Tuning a nanobody against NIF3

The target is NGG1p interacting factor NIF3, possibly a single domain of it. Its binding site combines two helical stretches with neighbouring loops, offering histidine rings, small hydrophobic patches, acidic side chains and exposed backbone.

Target sequence: MYKLTFYVPETHLENVKNALFAKGAGKVGKYDCCAWQTLGTGQYRPLSGSQPHLGSEGQIETVKEYLVEMVCDDKYLKAVLEELLQVHPYETPAYAAWKIEHHGK

Starting nanobody: DVQLVESGGGLVQPGGSLRLSCAASGFTSGINRMGWFRQAPGKEREFIGSINSESGRTFYAVSEKGRFTISRDNSKNTLYLQMNSLRPEDTAVYYCAAAIKGHPGGFVYWGQGTLVTVSS

In silico complex, binder last:
Amino acid sequence: MYKLTFYVPETHLENVKNALFAKGAGKVGKYDCCAWQTLGTGQYRPLSGSQPHLGSEGQIETVKEYLVEMVCDDKYLKAVLEELLQVHPYETPAYAAWKIEHHGK
Amino acid sequence: DVQLVESGGGLVQPGGSLRLSCAASGFTSGINRMGWFRQAPGKEREFIGSINSESGRTFYAVSEKGRFTISRDNSKNTLYLQMNSLRPEDTAVYYCAAAIKGHPGGFVYWGQGTLVTVSS
């Protein structure tokens, strides 16, 4: 079983979650659509050669975005990650998936 | 430079249809995806749907099932929004937006918007 986290702006929060649920993410026992989310502040600093509309080169930029966390069975992971890349508003969204211990049956 | 220009807005009666267009120009990098948003008076900007430029795959907000269709004419670099069965609640300024390939961030290019009024 995998833990999946990703960051998404509010405009896409519910739509992206629902797209991943439809691919099998967030299934826990007899429940589906299982997720946790929190509003937070992301940050980055554009480096040399950045485009002007990304903010100022060398300055920390901040964005309000949601961190979303859900579990995903091994058999769904590939389809879920492919869907995330298709529906996320960013070409290269920040996300991670890592294997977790699932206690007993 | 980079430009997105919406057109096709106007006054339409409830139950009517309207097609919006968005002409894109000045993109030296390829376009990764294009989308439609709207903003009703006193409300936040709302995602309607998008199209991935490479795959042609469309993705719609859950709330916009079956009434709105997004399409793109690649030969003219033009995005369309077909709106059917319009309701007074669809009254808003409609915005076209684009994301550039290889560029961090999502929809960072925006048009000026076109007003759609649904009223008898």
């Amino acid at each position: 079983m995998y833990k999946l986290t990703f960051y998404v702006p509010e405009t896409h929060l519910e739509n992206v979650k629902n797209a991943l649920f439809a691919k099998g993410a967030g299934k826990v026992g007899k429940y589906d659509c299982c997720a946790w989310q929190t509003l937070g502040t992301g940050q980055y600093r554009p480096l040399s050669g950045s485009q002007p509309h990304l903010g100022s080169e060398g300055q920390i930029e901040t964005v309000k975005e949601y961190l979303v966390e859900m579990v995903c069975d091994d058999k769904y992971l590939k389809a879920v990650l492919e869907e995330l890349l298709q529906v996320h508003p960013y070409e290269t969204p920040a996300y991670a998936a890592w294997k977790i211990e699932h206690h007993g049956k | 430079d980079v430009q997105l220009v919406e057109s096709g807005g106007g006054l339409v009666q409830p139950g009517g249809s309207l097609r919006l267009s968005c002409a894109a120009s000045g993109f030296t990098s390829g376009i990764n995806r294009m989308g439609w948003f709207r903003q009703a008076p006193g409300k936040e900007r709302e995602f309607i749907g998008s199209i991935n430029s490479e795959s042609g795959r469309t993705f719609y907000a859950v709330s916009e099932k079956g009434r709105f269709t997004i399409s793109r004419d690649n030969s003219k670099n033009t995005l369309y929004l077909q709106m059917n069965s319009l309701r007074p609640e669809d009254t808003a300024v409609y915005y076209c937006a684009a994301a550039i390939k290889g560029h961090p961030g999502g929809f960072v290019y925006w048009g000026q918007g076109t007003l759609v009024t649904v009223s008898s």

Residues are numbered sequentially along each chain, not by an antibody scheme. All structures and outcomes here come from computation, and none has been measured.

At the start, binder Phe37, Phe47 and Phe107 gather around target His12, while binder Arg57 and Phe59 meet the helices and Arg33 hydrogen bonds to the target backbone. The binder's CDR3 loop reaches target Gln51, His53 and Glu91. Each step mutates the template, meaning the best design so far, and is compared with it. All mutations are in the binder.

The first step combines G30S and N32K in CDR1 and is predicted to bind worse. Binder Gly30 has no steady partner, and Asn32 rests against target Glu91. Lysine might seem suited to that acid, but the variant cannot be placed reliably on the target, so no salt bridge can be claimed.

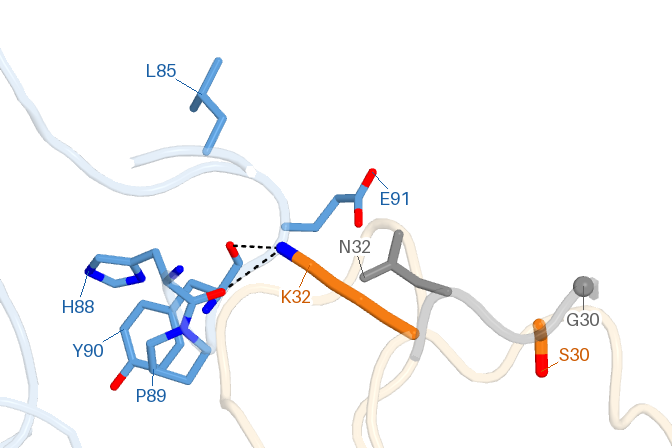
N32K and G30S near target Tyr90 and Glu91, with old side chains gray, new ones orange and target residues blue. In every panel, a dashed line is a polar contact in that particular model; the description keeps to bonds found in a majority of the models.

Next, I100R with H103F is predicted to bind worse. Binder Ile100 grazes target Glu91, and binder His103 lies against target Gln51. Phenylalanine keeps a ring but gives up its polar atoms, while arginine adds charge. The new arrangement is uncertain, and either change could be responsible.

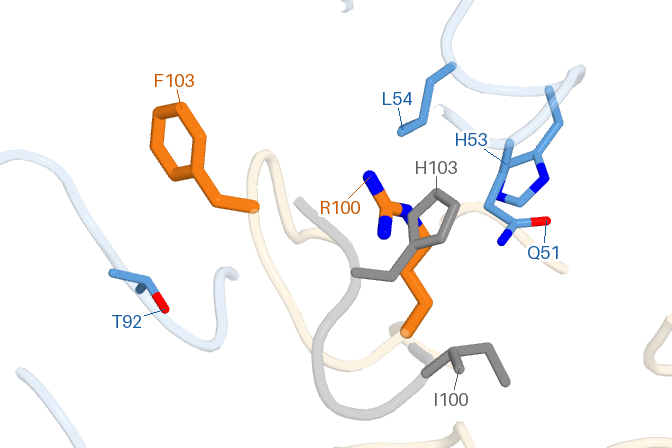
H103F and I100R overlaid on the template's pose, beside target Gln51, His53 and Thr92.

Pairing K101W with H103N also gives worse predicted binding. Tryptophan adds bulk where binder Lys101 only brushes target Glu91, and asparagine removes the ring beside target Gln51. Lost packing is a plausible cost, though there is no dependable complex in which to check.

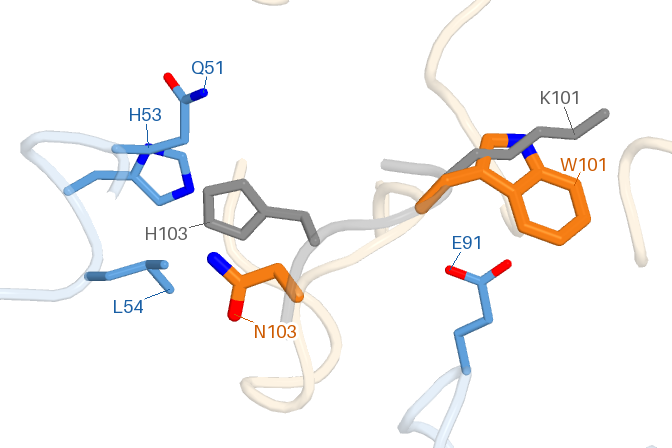
H103N and K101W overlaid on the template's pose, near target Gln51, His53 and Glu91.

With G102S and Y109S, the nanobody is predicted to bind worse, and its position is unresolved. The backbone of binder Gly102 hydrogen bonds to target Glu91, in a shape that may need glycine's flexibility. Binder Tyr109 both packs against and hydrogen bonds to target His53, and serine is probably too short to do the same.

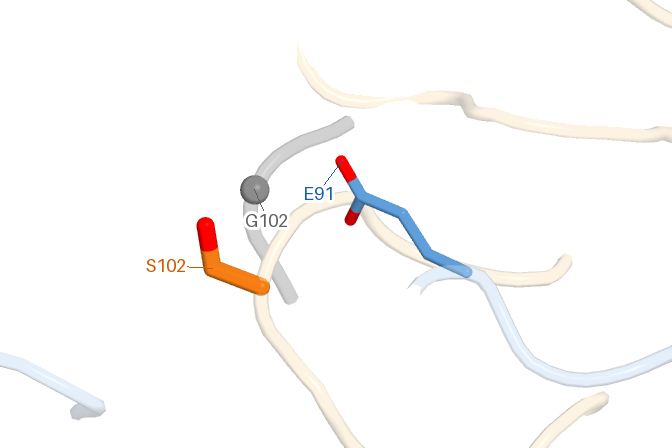
G102S beside target Glu91.

The step to R33F and G105L is predicted to bind worse. Binder Arg33 hydrogen bonds to the backbone of target Leu85, Gln86 and His88, which a phenylalanine side chain cannot do. Leucine also enlarges binder Gly105 at the edge of target Tyr90. No trustworthy placement emerges.

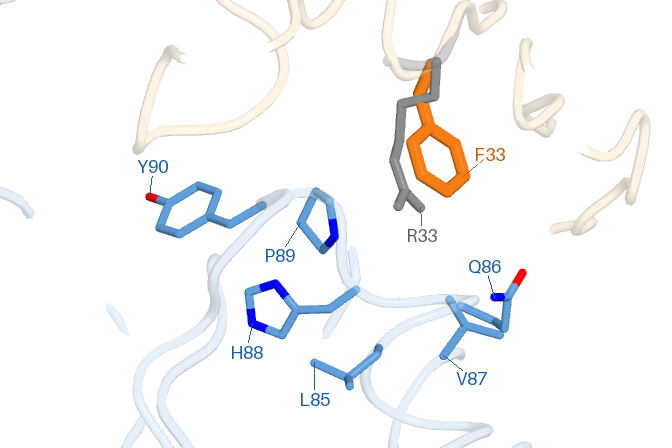
R33F overlaid on the template's pose, facing target Leu85 through Tyr90.

Together, G105N, V108F and Y109R are predicted to bind worse. In the template, binder Gly105 skims target Tyr90, while binder Val108 and Tyr109 lean on target His53. Replacing both of these neighbours may spoil the fit around the histidine, although the variant's own contacts are uncertain.

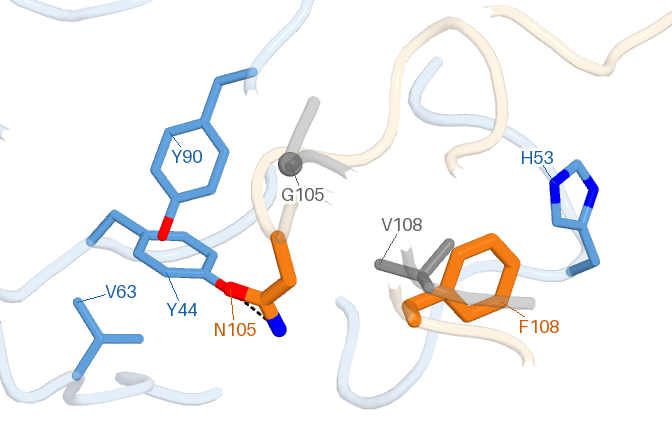
G105N and V108F among target Tyr44, His53, Val63 and Tyr90.

S55D with F107Y is likewise predicted to bind worse, without a settled orientation. Binder Ser55 lightly touches target Gln86, on a helix whose acidic residues might repel aspartate. Binder Phe107 sits against target His12 and Pro89, where an added hydroxyl might lack room or a partner.

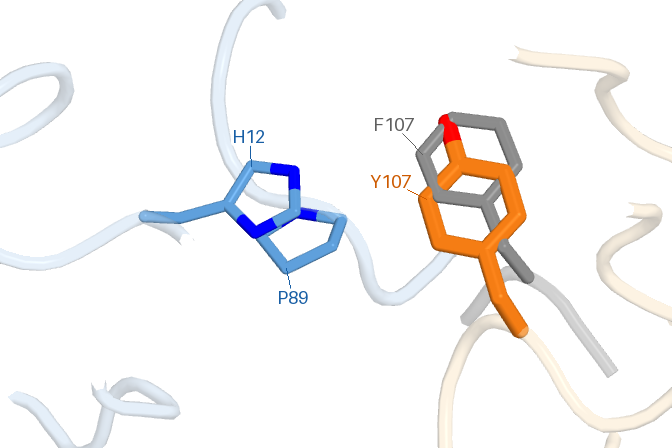
F107Y beside target His12 and Pro89.

R57Y with H103Y is predicted to bind far better, and this design becomes the template. Binder Arg57, in CDR2, forms a salt bridge with target Glu83 and packs against Gln86; tyrosine instead hydrogen bonds to Glu83 and covers both Gln86 and Val87. Binder Tyr103 keeps the contact with target Gln51 and adds target His53. Broader packing by rings with polar tips probably helps, but the gain cannot be divided between the mutations.

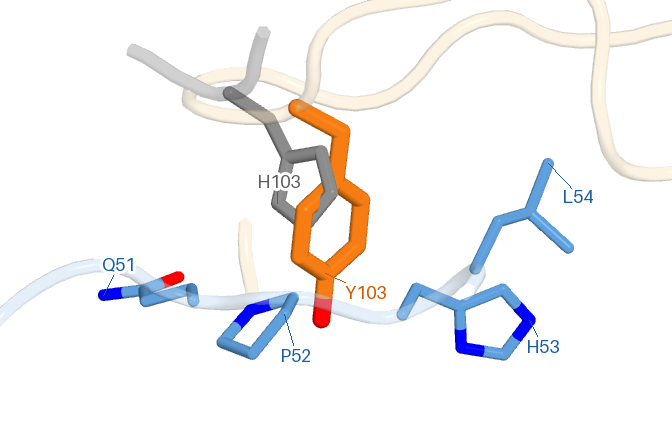
H103Y beside target Gln51, Pro52, His53 and Leu54.

On this template, N32P, Y103W and G106L are predicted to bind far worse. Proline constrains the backbone beside target Glu91, tryptophan enlarges the ring against target Gln51 and His53, and leucine replaces a glycine that just reaches target Pro89 and Tyr90. Distorted loops are a possible cause, but the modelled complex is too uncertain to tell.

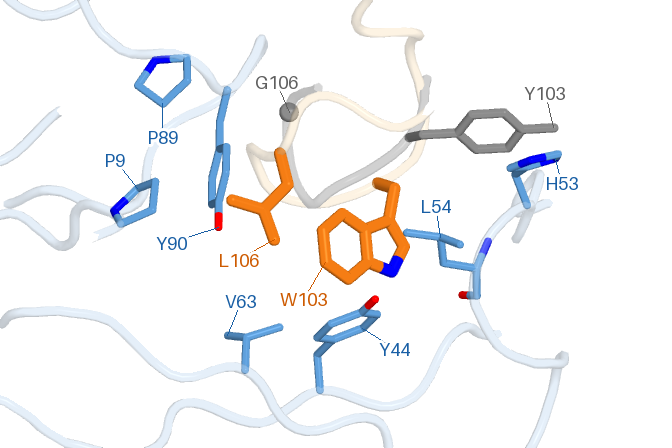
Y103W and G106L overlaid on the template's pose, near target Tyr44, His53, Pro89 and Tyr90.

With Y57T and F59V, predicted binding is also far worse. Binder Tyr57 engages target Glu83, Gln86 and Val87, while binder Phe59 covers target Asn15, Val16, Ala19 and Val87. Short branched side chains probably leave this partly hydrophobic helical surface uncovered, and the variant finds no clear position.

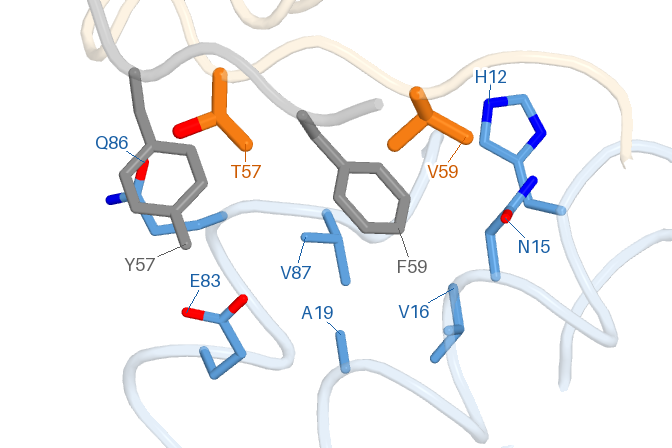
F59V and Y57T facing target Asn15, Val16, Ala19, Glu83, Gln86 and Val87.

A step carrying Y57N, Y103N and Y109M is predicted to bind far worse. It removes the binder tyrosines that face the helix at target Glu83 and the loop at target Gln51 and His53. The new contacts cannot be read reliably, but losing ring surface and hydrogen bonds on both patches is a likely cost.

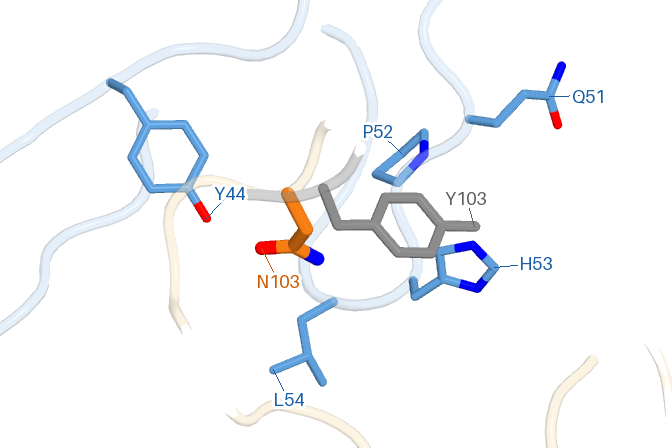
Y103N near target Tyr44 and the loop from Gln51 to Leu54.

When N52S accompanies Y109W, the design is predicted to bind far worse and has no convincing placement. Binder Asn52 makes only glancing contact with target Gln86. Tryptophan keeps position 109 aromatic but lacks tyrosine's hydroxyl and shape, which may matter to target His53; the serine could contribute too.

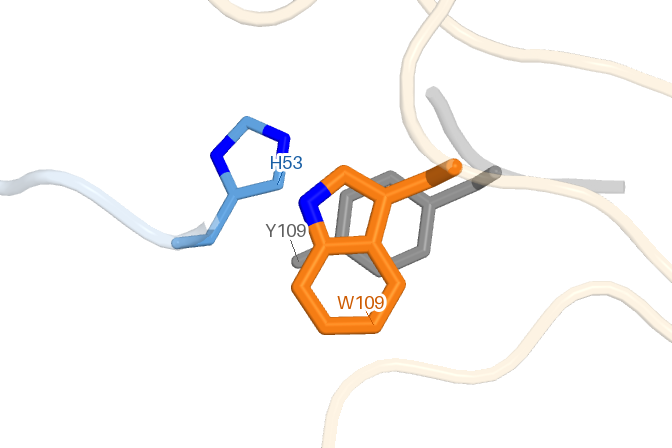
Y109W beside target His53.

R33K with F107W is predicted to bind worse. In this template, binder Arg33 hydrogen bonds to the backbone of target Gln86 and His88 and touches Pro89; lysine retains only the His88 bond. Binder Trp107 meets target His12 and Pro89, as phenylalanine does. Elsewhere, binder Ile100 replaces Tyr103 against target His53, and binder Lys101 gains contact with target Glu91, suggesting that CDR3 shifts around the larger ring.

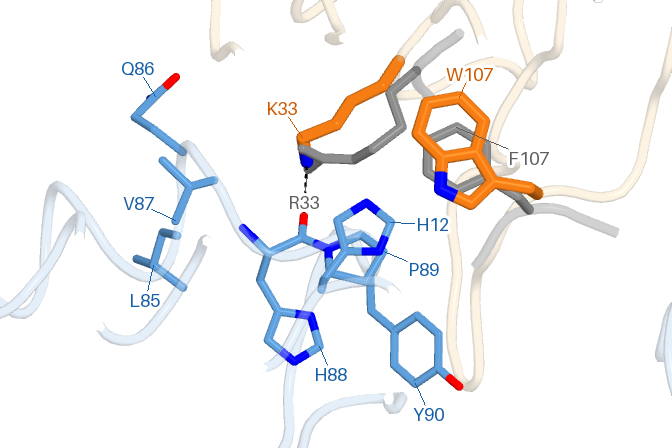
R33K and F107W with target His12, Gln86, His88 and Pro89.

The combination of F59K, Y103Q and Y109N is predicted to bind far worse. Lysine puts a charge where binder Phe59 covers the largely nonpolar patch of target Asn15, Val16, Ala19 and Val87. The two amides replace the tyrosine rings that hold target Gln51 and His53. Burying a charge and losing three rings could each be costly, though the variant's orientation is too doubtful to confirm either.

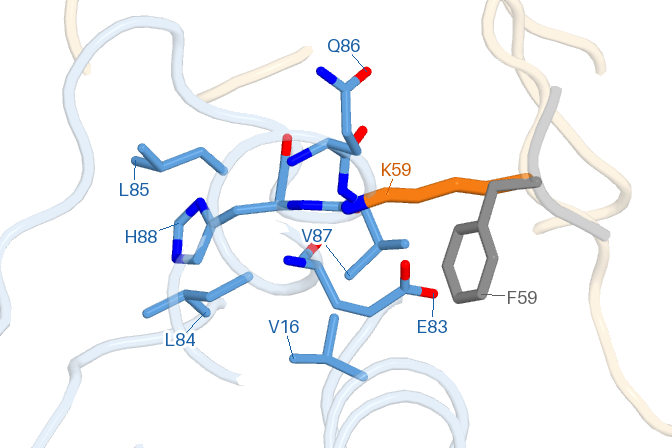
F59K overlaid on the template's pose, near target Val16, Glu83, Gln86 and Val87.

N32F with R33K is predicted to bind better, and both mutations enter the template. Binder Phe32 keeps asparagine's contact with target Glu91 and extends to target Tyr90, a suitable partner for a ring. Binder Lys33 preserves the hydrogen bonds to the backbone of target Gln86 and His88, though not the Pro89 packing. Binder Ser29 gains a hydrogen bond to target Gln51, while binder Ser55 loses one to target Gln86. Lysine is thus tolerated here, which suggests that F107W is the likelier cost in its earlier pairing with R33K.

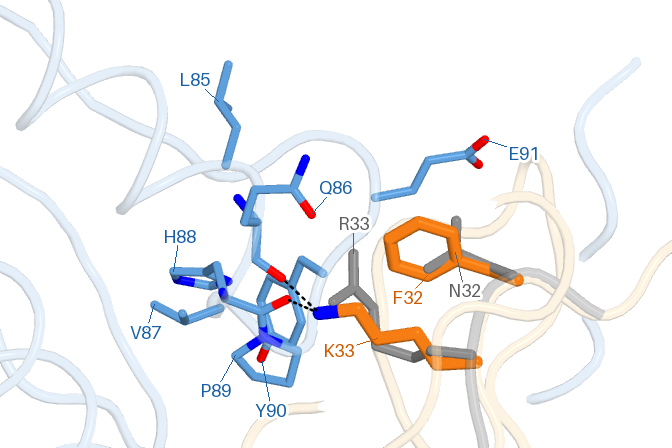
R33K and N32F beside target Gln86, His88, Pro89, Tyr90 and Glu91.

G30S, E54D and G105P together are predicted to bind better, and all three are carried forward. Binder Pro105 rests against target Tyr90, which glycine only skims, and its ring may also stiffen CDR3 in a useful shape. Binder positions 30 and 54 have no lasting target contact before or after, so the contacts do not reveal their part. Elsewhere, binder Lys33 adds a hydrogen bond to the backbone of target Val87, and binder Asn52 bonds to both the backbone and side chain of target Gln86. The bond from binder Ser29 to target Gln51 is lost.

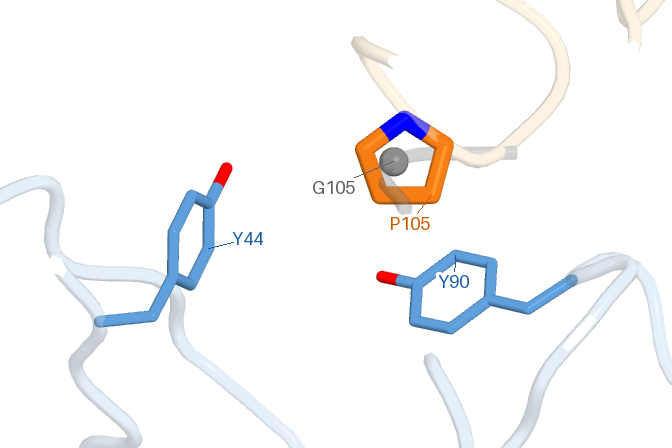
G105P near target Tyr44 and Tyr90.

With N52L, S55R and A99M, the nanobody is predicted to bind far worse, and it sits differently on the target. Binder Leu52 touches target Val87 but cannot make asparagine's hydrogen bonds to target Gln86. Binder Arg55 packs against target Glu83 and Gln86 and forms a salt bridge with Glu83, where serine only grazes Gln86. Binder Ala99 just reaches target Pro89, and methionine finds no steady partner. The new salt bridge apparently does not make up for the lost hydrogen bonds and the altered fit.

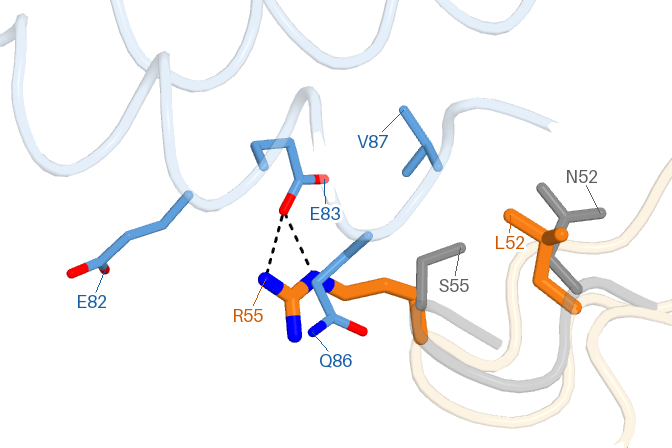
S55R and N52L with the template laid onto the variant's pose, beside target Glu82, Glu83, Gln86 and Val87.

F32L, F59M and G102K give far worse predicted binding. Leucine replaces the ring against target Tyr90 and Glu91, and methionine replaces the ring over target Asn15, Val16, Ala19 and Val87. Both remain hydrophobic but lack a flat face. Lysine may disturb the turn that lets the backbone of binder Gly102 bond to target Glu91. With three mutations and no reliable complex, the cause remains open.

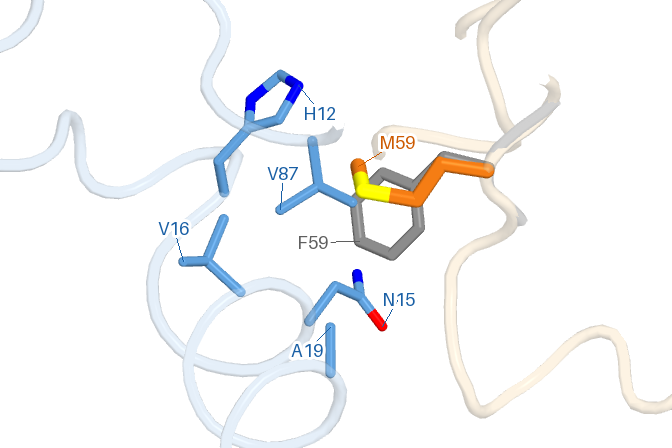
F59M overlaid on the template's pose, facing target Asn15, Val16, Ala19 and Val87.

The best design overall carries G30S, N32F, R33K, E54D, R57Y, H103Y and G105P. It is predicted to bind far better than the starting nanobody, and its interface is modelled with confidence.

Final nanobody: DVQLVESGGGLVQPGGSLRLSCAASGFTSSIFKMGWFRQAPGKEREFIGSINSDSGYTFYAVSEKGRFTISRDNSKNTLYLQMNSLRPEDTAVYYCAAAIKGYPPGFVYWGQGTLVTVSS

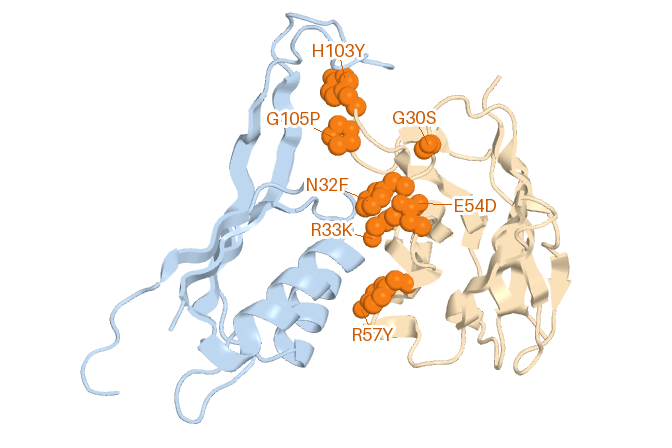
The whole final complex, with the target pale blue, the binder pale orange and the side chains that differ from the start as orange spheres.

Against this target, the predictions favor aromatic rings of moderate size spread over several patches. On the helices, binder Tyr57 hydrogen bonds to target Glu83 while covering Gln86 and Val87, and binder Phe59 fills the nonpolar surface at target Val16, Ala19 and Val87. Binder Phe37, Phe47 and Phe107 surround target His12, and binder Phe32 and Pro105 meet target Tyr90. Binder Tyr109 holds target His53, while Tyr103 lies in the final model against target Tyr44, Pro46 and Pro52. Polar anchors complete the fit: a long, positively charged donor at binder position 33 for the target backbone from Gln86 to His88, asparagine at 52 for target Gln86, and glycine at 102 for a backbone bond to target Glu91.

The predictions disfavor designs that trade the rings at binder positions 57, 59, 103 and 109 for small, flexible or charged side chains, or that enlarge 103, 107 or 109 to tryptophan. They also disfavor those that put nonpolar side chains at 33 or 52 or replace the glycines at 102 and 106. Because every step changes more than one residue, these are patterns across combinations, and the share of any single mutation remains an inference.